Student: One residue stands out at this site: a leucine near the target's C-terminus, met by a whole stretch of binder helix. The target is a YCII-related domain-containing protein from Microbacterium.

Target sequence: MTGEVEENAGMMQFDDLVFVRLIRVADRPTLDAAEGTRVQDAHLAYIHELWRRGVLIAAGPVDDGGEVVGISVMTCPMEEARVLVAADPGVQAGRFTPELTAWQVPAGMLVGGPGVPPRSVAEVLGNS

Starting binder, a 94-residue minibinder: GFNYKMKDKKKLSKREDRDLLRSYWQAAGRAEDGSEELAEAVADYARELGFDDEAIEQARKEVRANPTVENAKALLLEIAWAARKQNGNDDPPR

In silico complex, binder last:
Amino acid sequence: MTGEVEENAGMMQFDDLVFVRLIRVADRPTLDAAEGTRVQDAHLAYIHELWRRGVLIAAGPVDDGGEVVGISVMTCPMEEARVLVAADPGVQAGRFTPELTAWQVPAGMLVGGPGVPPRSVAEVLGNS
Amino acid sequence: GFNYKMKDKKKLSKREDRDLLRSYWQAAGRAEDGSEELAEAVADYARELGFDDEAIEQARKEVRANPTVENAKALLLEIAWAARKQNGNDDPPR
């Protein structure tokens, strides 16, 4: 008679990511241009370092006039991400606060590309 | 810093802010130390952002007092910062 008939259900595999929103602090410290540039340079260098370490695959500004000023996608576990985003120089300087959301995507659907994030305001502007 | 008022408040998106600043940044970077091109790049940026004539002339004078590419770029950042603060957009480009 028929042997064991059991559907071999393939399991959809998911990658666990961390979706980071950087939220503008409404009552920010007042900085002059030199201080503001220094903090921004430090933030960009930090984002670049997270990318270099392989724990960050995307980061960029939000341009919609809202309170979210940046989004990043991280590949490390949530508890590591909490430590890393808390150390962001922009967070430390009181420019924005991070909000982290656990986010799953089908395995391999979202991977880092060959793009290299800038290290400084000068690199964003060119002639580096 | 750069404290003169704009004639008209002009709010740029983050992309517009970056692209405009980048244009003048690169123009200054192509100029030579000591050149009038440095002073004119900084002055033209202030004019395009809508700063008044007093602010534009002050920017030109500050470049002429130290006519290096480095100083011109620092002044471009100061002018960008001042415009952002007056327009309530105090997030520099990422």

How do they fit together?

Tutor: All structures and binding changes here come from computation, not measurement. That leucine is target L125, contacted by L21, R22, W25 and Q26 of binder helix 1. Helix 4 lies against target A33, and the binder's tail loop reaches target R24, R28 and Q40. Each mutant is compared with the template, the best design so far.

Student: Give a verdict on R15→Y with R94→I: is predicted binding tighter, looser or the same?

Tutor: Tighter, so this becomes the template. In helix 1, Y15 keeps a backbone hydrogen bond to target D63 and adds contacts with target P61 and V62. At the tail's tip, R94 lay by target H43, G60 and P61, whereas I94 settles against target V121, V124 and L125. That greasy patch plausibly suits isoleucine, though either change could be responsible.

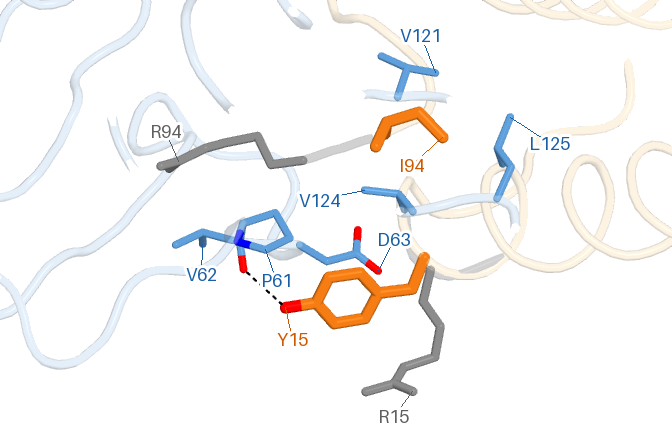
R94→I and R15→Y near target P61, D63, V124 and L125, with the old binder overlaid on the new pose, old side chains gray, new ones orange and target residues blue. Here and below, any dashes link polar atoms that lie close in one sampled model; the text counts only contacts that most of the models share.

Student: Is K14→Y, W81→Y and D91→N a predicted downgrade?

Tutor: No, an upgrade, and all three carry forward. Y14 trades lysine's hydrogen bonds for packing against target P61, and keeps touching D63. Y81 in helix 4 rests on target A33 and G36, leaving L31 and D32. N91 replaces a salt bridge to target R28 with hydrogen bonds to R28 and D63. Binder R84 and N89 also engage D63, perhaps helped by the removal of a nearby negative charge.

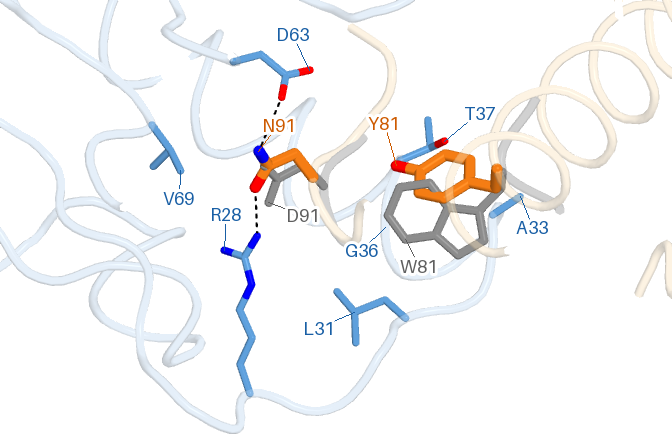
W81→Y and D91→N with target R28, A33, G36 and D63.

Student: Would ordering L21→Y, D90→L and N91→A give me a better predicted binder?

Tutor: No, a much worse one, with no reliable docking. Binder L21 packed against target L125, D90 formed salt bridges with target R24 and R28, and N91 bonded to R28 and D63. Leucine and alanine cannot replace those polar links, which may explain it.

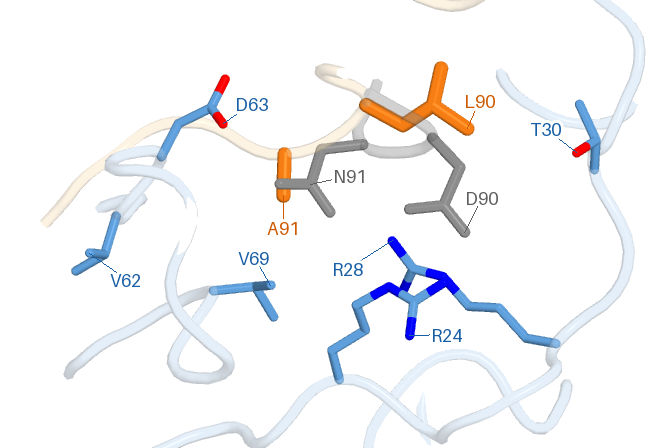
D90→L and N91→A placed on the template's pose, near target R24, R28 and D63.

Student: What is the predicted verdict on Y14→K, R22→Q and N91→D?

Tutor: Looser. Q22 keeps arginine's hydrogen bond to the target's V124 backbone. K14 and D91 regain their starting contacts, but binder R84 and N89 let go of target D63. That network may be worth more than the restored salt bridges.

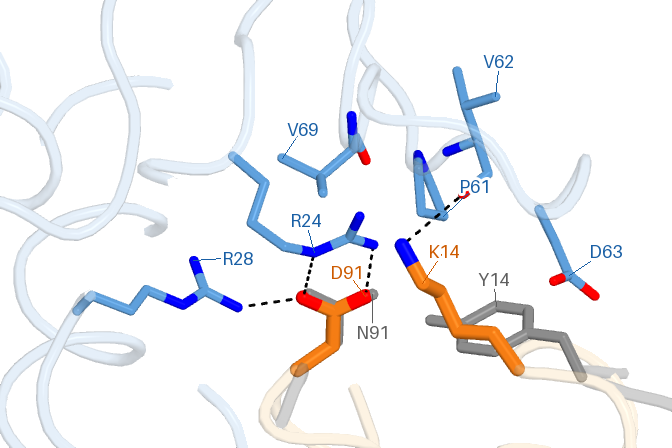
Y14→K and N91→D with target R24, R28, P61 and D63.

Student: Should I expect a downgrade from Y14→M, L21→I and P92→F?

Tutor: Yes, a downgrade. M14 and I21 keep their predecessors' partners, and F92 adds target T37 to proline's contact with Q40. Binder N91 loses its bond to target D63, possibly because proline helped shape the tail.

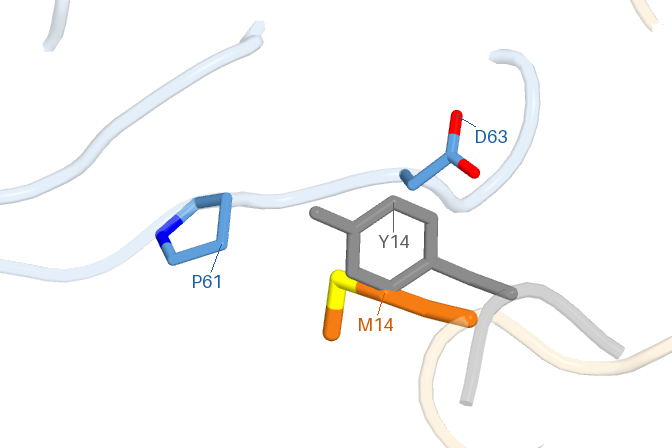
Y14→M beside target P61 and D63.

Student: Is R22→M, W25→I and P92→I expected to be a better binder?

Tutor: No, far worse, and its placement is uncertain. Binder R22 and W25 hydrogen-bonded to the target backbone at V124 and G126, and W25 also covered A122 and L125. Neither replacement side chain can donate such a bond, and the tail loses its proline too.

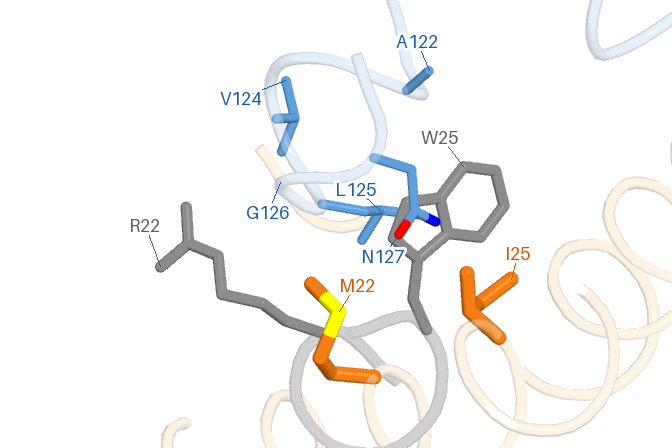
W25→I and R22→M with target A122, V124, L125 and G126.

Student: Tighter, looser or the same in the prediction for Y14→E, R18→L and I94→V?

Tutor: About the same, so the template stays. E14 leaves target P61 but bonds to the backbone of target D64. Binder position 18 only grazes the target with either side chain. V94 keeps all of isoleucine's contacts, suggesting a smaller branched residue also suits that patch.

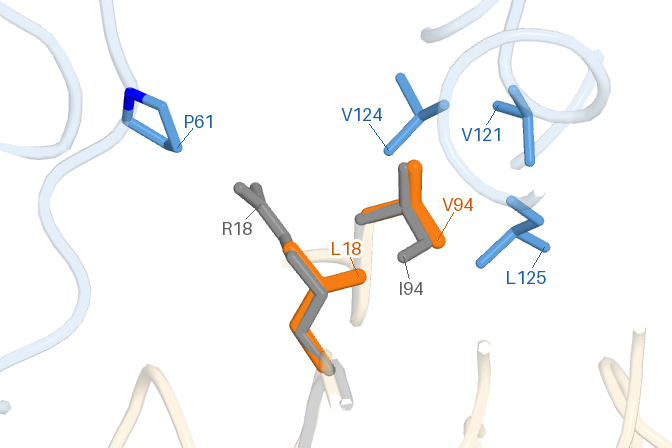
I94→V and R18→L with target V121, V124 and L125.

Student: Does Y14→F, R18→W and R22→L count as a predicted downgrade?

Tutor: Yes, a large one. F14 packs as tyrosine did, and W18 leans on target V124. However, L22 lacks the hydrogen bond to V124, and binder Q26 loses its own to the L125 backbone. Added packing seems a poor substitute for those bonds.

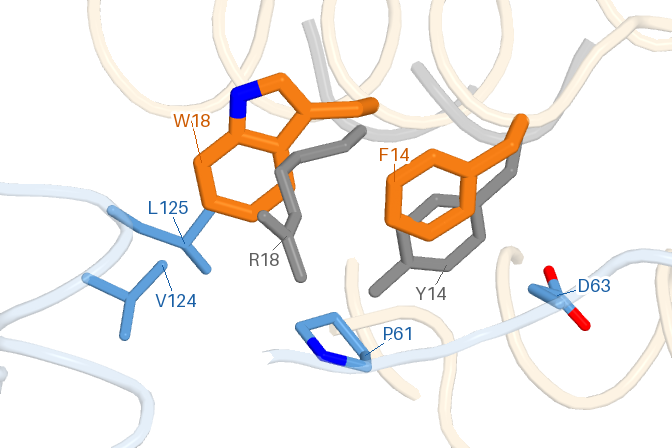
Y14→F and R18→W with target P61, D63 and V124.

Student: Would R22→H, D90→V and I94→L be a better order, going by the prediction?

Tutor: No, a much worse one, and it docks differently. V90 has no lasting contact, H22 moves from target V124 and L125 to R24 and G65, and L94 ends up on target L44 and P61. Losing polar anchors in both helix and tail may be what displaces it.

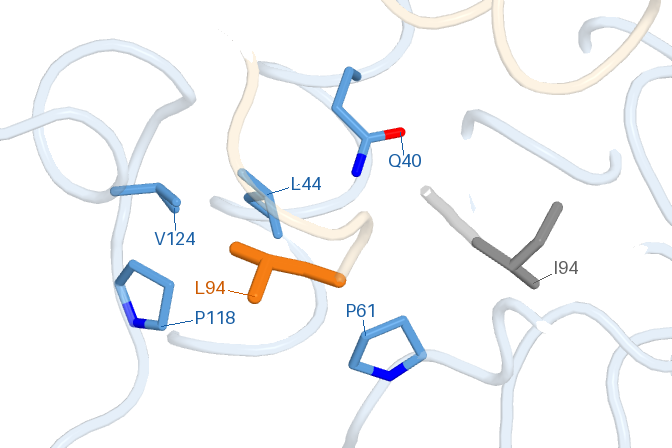
I94→L near target L44, P61 and V124, with the template overlaid on the new pose.

Student: Your predicted verdict on R18→L, R22→H and P92→S?

Tutor: Much looser. L18 remains marginal. H22 still touches target L125 but lacks the bond to V124, perhaps for want of reach. S92 stays against target Q40, while binder I94 loses its backbone bond to that residue.

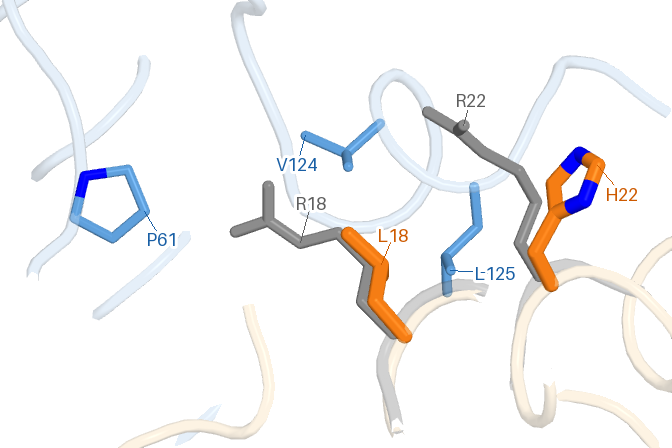
R22→H and R18→L with target V124 and L125.

Student: Is a downgrade predicted for R18→L, E78→F and D90→A?

Tutor: Yes, a steep one, with a shifted pose. L18 again only brushes the target. F78 extends helix 4's contact from target A33 to T30 and D32, but binder Y81 comes off A33 and G36. A90 touches target R24 but cannot form aspartate's salt bridges, a likely cost.

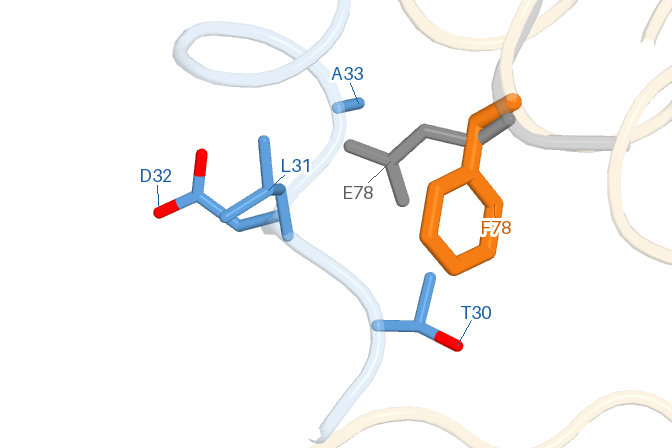
E78→F near target T30, D32 and A33, with the template overlaid on the new pose.

Student: Could I expect a better binder from K73→N, D90→N and P92→A?

Tutor: No, a far worse one, with no trustworthy pose. Binder K73 bonded to target S128, and P92 lay on target Q40. Asparagine has roughly aspartate's shape without its charge, hinting that target R24 and R28 want an acid, though the other changes cloud that reading.

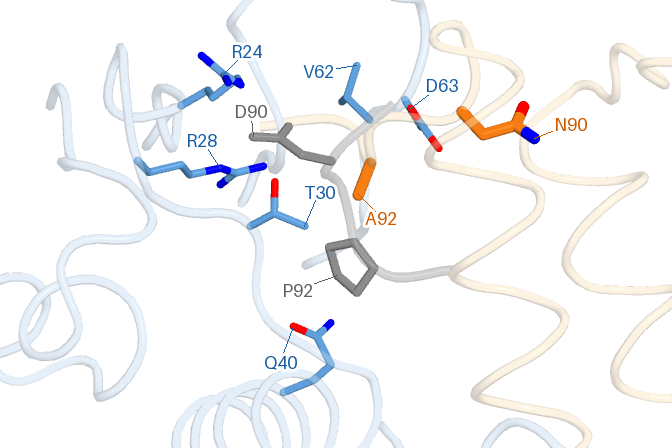
D90→N and P92→A placed on the template's pose, near target R24, R28 and Q40.

Student: How is binding predicted to change with W25→F and I94→R?

Tutor: It is much looser, with no settled placement. Phenylalanine lacks the ring NH that tryptophan offers target G126. R94 returns a charge to the position touching target V121, V124 and L125. The starting binder docked with R94, so I suspect W25→F more.

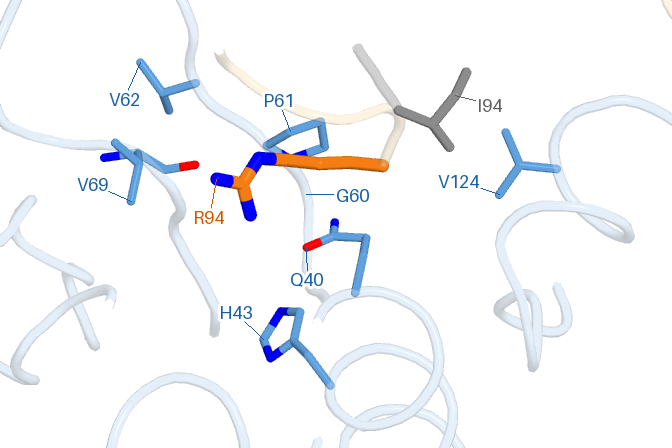
I94→R placed on the template's pose, near target H43, P61 and V124.

Student: Would W25→Q with R84→K be a predicted step down?

Tutor: Yes, a big one, leaving the docking unresolved. Glutamine can donate a hydrogen bond but has no broad ring to cover target A122 and L125. Lysine keeps the charge that R84 paired with target D63, so the missing ring seems the likelier cause.

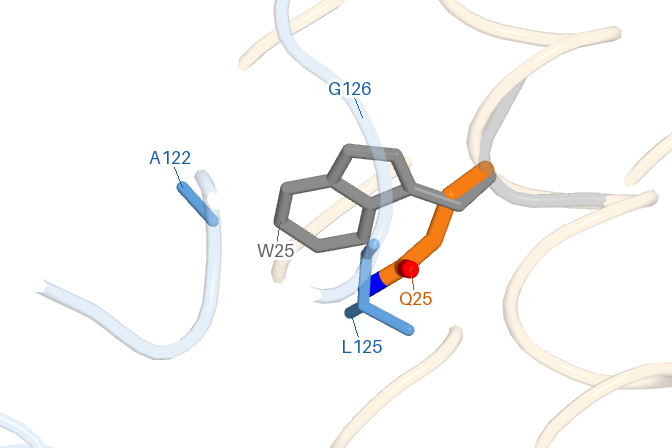
W25→Q with target A122, L125 and G126.

Student: Do the predictions make L21→F, Y81→E and D90→A a better binder to order?

Tutor: No, a much worse one, with no dependable pose. The changes put more bulk by target L125, an acid where a ring covered target A33 and G36, and no charge opposite target R24 and R28. Any could contribute.

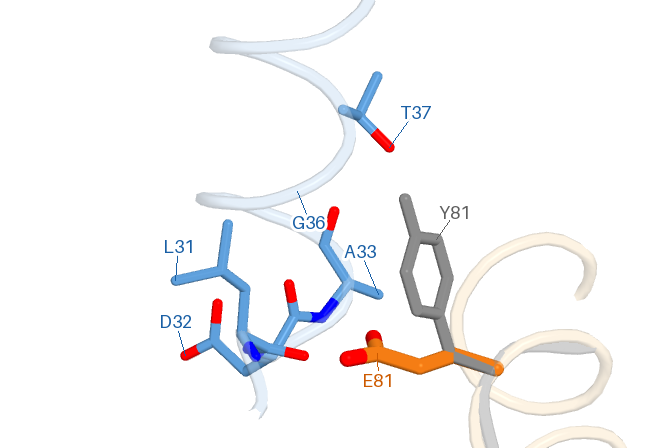
Y81→E placed on the template's pose, near target A33, G36 and T37.

Student: What verdict is predicted for Y15→R, D17→E and K85→L?

Tutor: Tighter, and this is the new template. Binder Y15 had drifted out of steady contact, and R15 makes none either. E17, unlike D17, approaches target D63, an unfavorable pairing of like charges. L85 touches target T30 as lysine did. The contacts don't explain the gain.

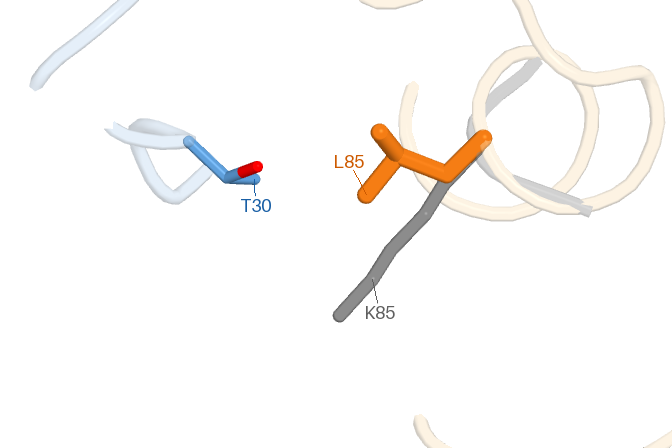
K85→L beside target T30.

Student: Is E17→W, Y81→W and N89→D expected to be a downgrade?

Tutor: Yes, a downgrade. W17 has no stable contact, and W81 covers target A33 and G36 much as tyrosine did. D89 puts an acid beside target D63 where asparagine made a hydrogen bond, and binder N91 loses its bond there too. Repulsion is a plausible cause.

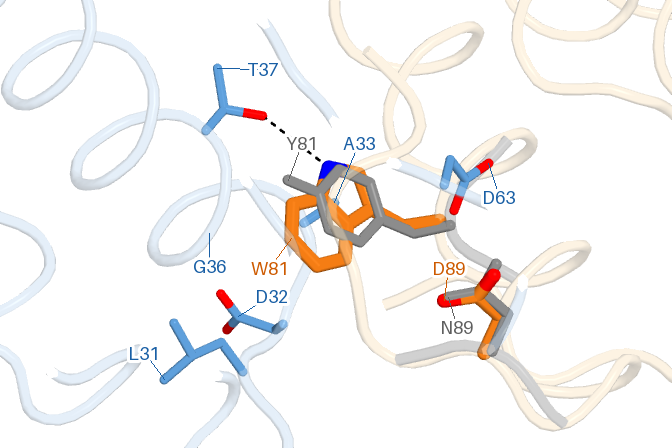
Y81→W and N89→D with target A33, G36, T37 and D63.

Student: Would ordering L21→Q, L77→K and D90→S improve predicted binding?

Tutor: No, it is far worse, and no convincing complex emerges. Polar side chains replace binder L21, which lay on target L125, and L77, which skimmed target V121 and L125. Serine cannot form salt bridges with target R24 and R28. Both kinds of loss may matter.

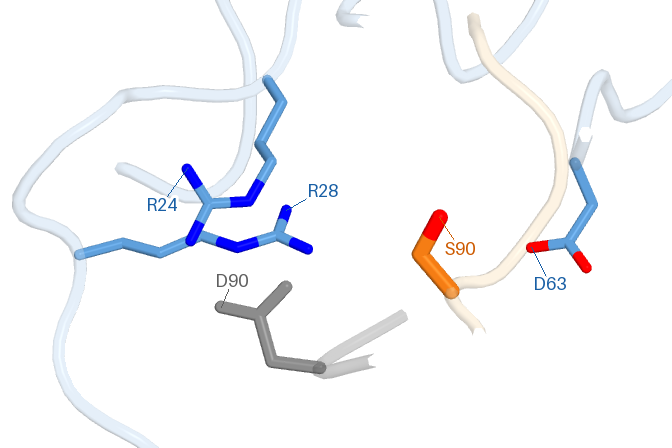
D90→S placed on the template's pose, near target R24, R28 and D63.

Student: Which design comes out best?

Tutor: The current template, which has a confidently modelled interface and is predicted to bind far better than the start. It carries K14→Y, D17→E, W81→Y, K85→L, D91→N and R94→I, with position 15 back at arginine.

Final sequence: GFNYKMKDKKKLSYREERDLLRSYWQAAGRAEDGSEELAEAVADYARELGFDDEAIEQARKEVRANPTVENAKALLLEIAYAARLQNGNDNPPI

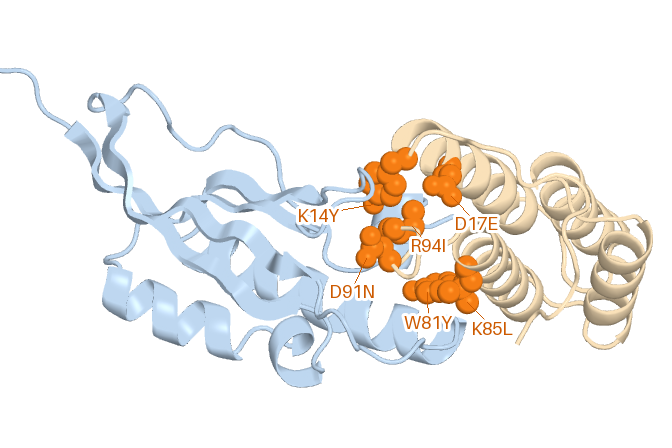
The final complex, with the target pale blue, the binder pale orange and side chains that differ from the start as orange spheres.

Student: What does this target want from a binder?

Tutor: The changes came in groups, so each preference is an inference. Around target V121 to G126, the predictions favor tryptophan at binder position 25, leucine at 21, and isoleucine or valine at 94, with R22 and Q26 bonding to the target backbone. Opposite target R24 and R28 they favor aspartate at 90, with proline at 92 against Q40. Every mutant replacing W25 or D90 fares far worse.

For target D63 they favor hydrogen-bond donors, namely binder R84, N89 and N91. Tyrosine at 81 suits target A33 and G36, while binder positions 14 and 18 appear more forgiving.

They disfavor acids at 89 and 91, although the one at 17 is tolerated. They also disfavor trading the hydrogen bond at 22 or the salt bridges at 90 for hydrophobic packing.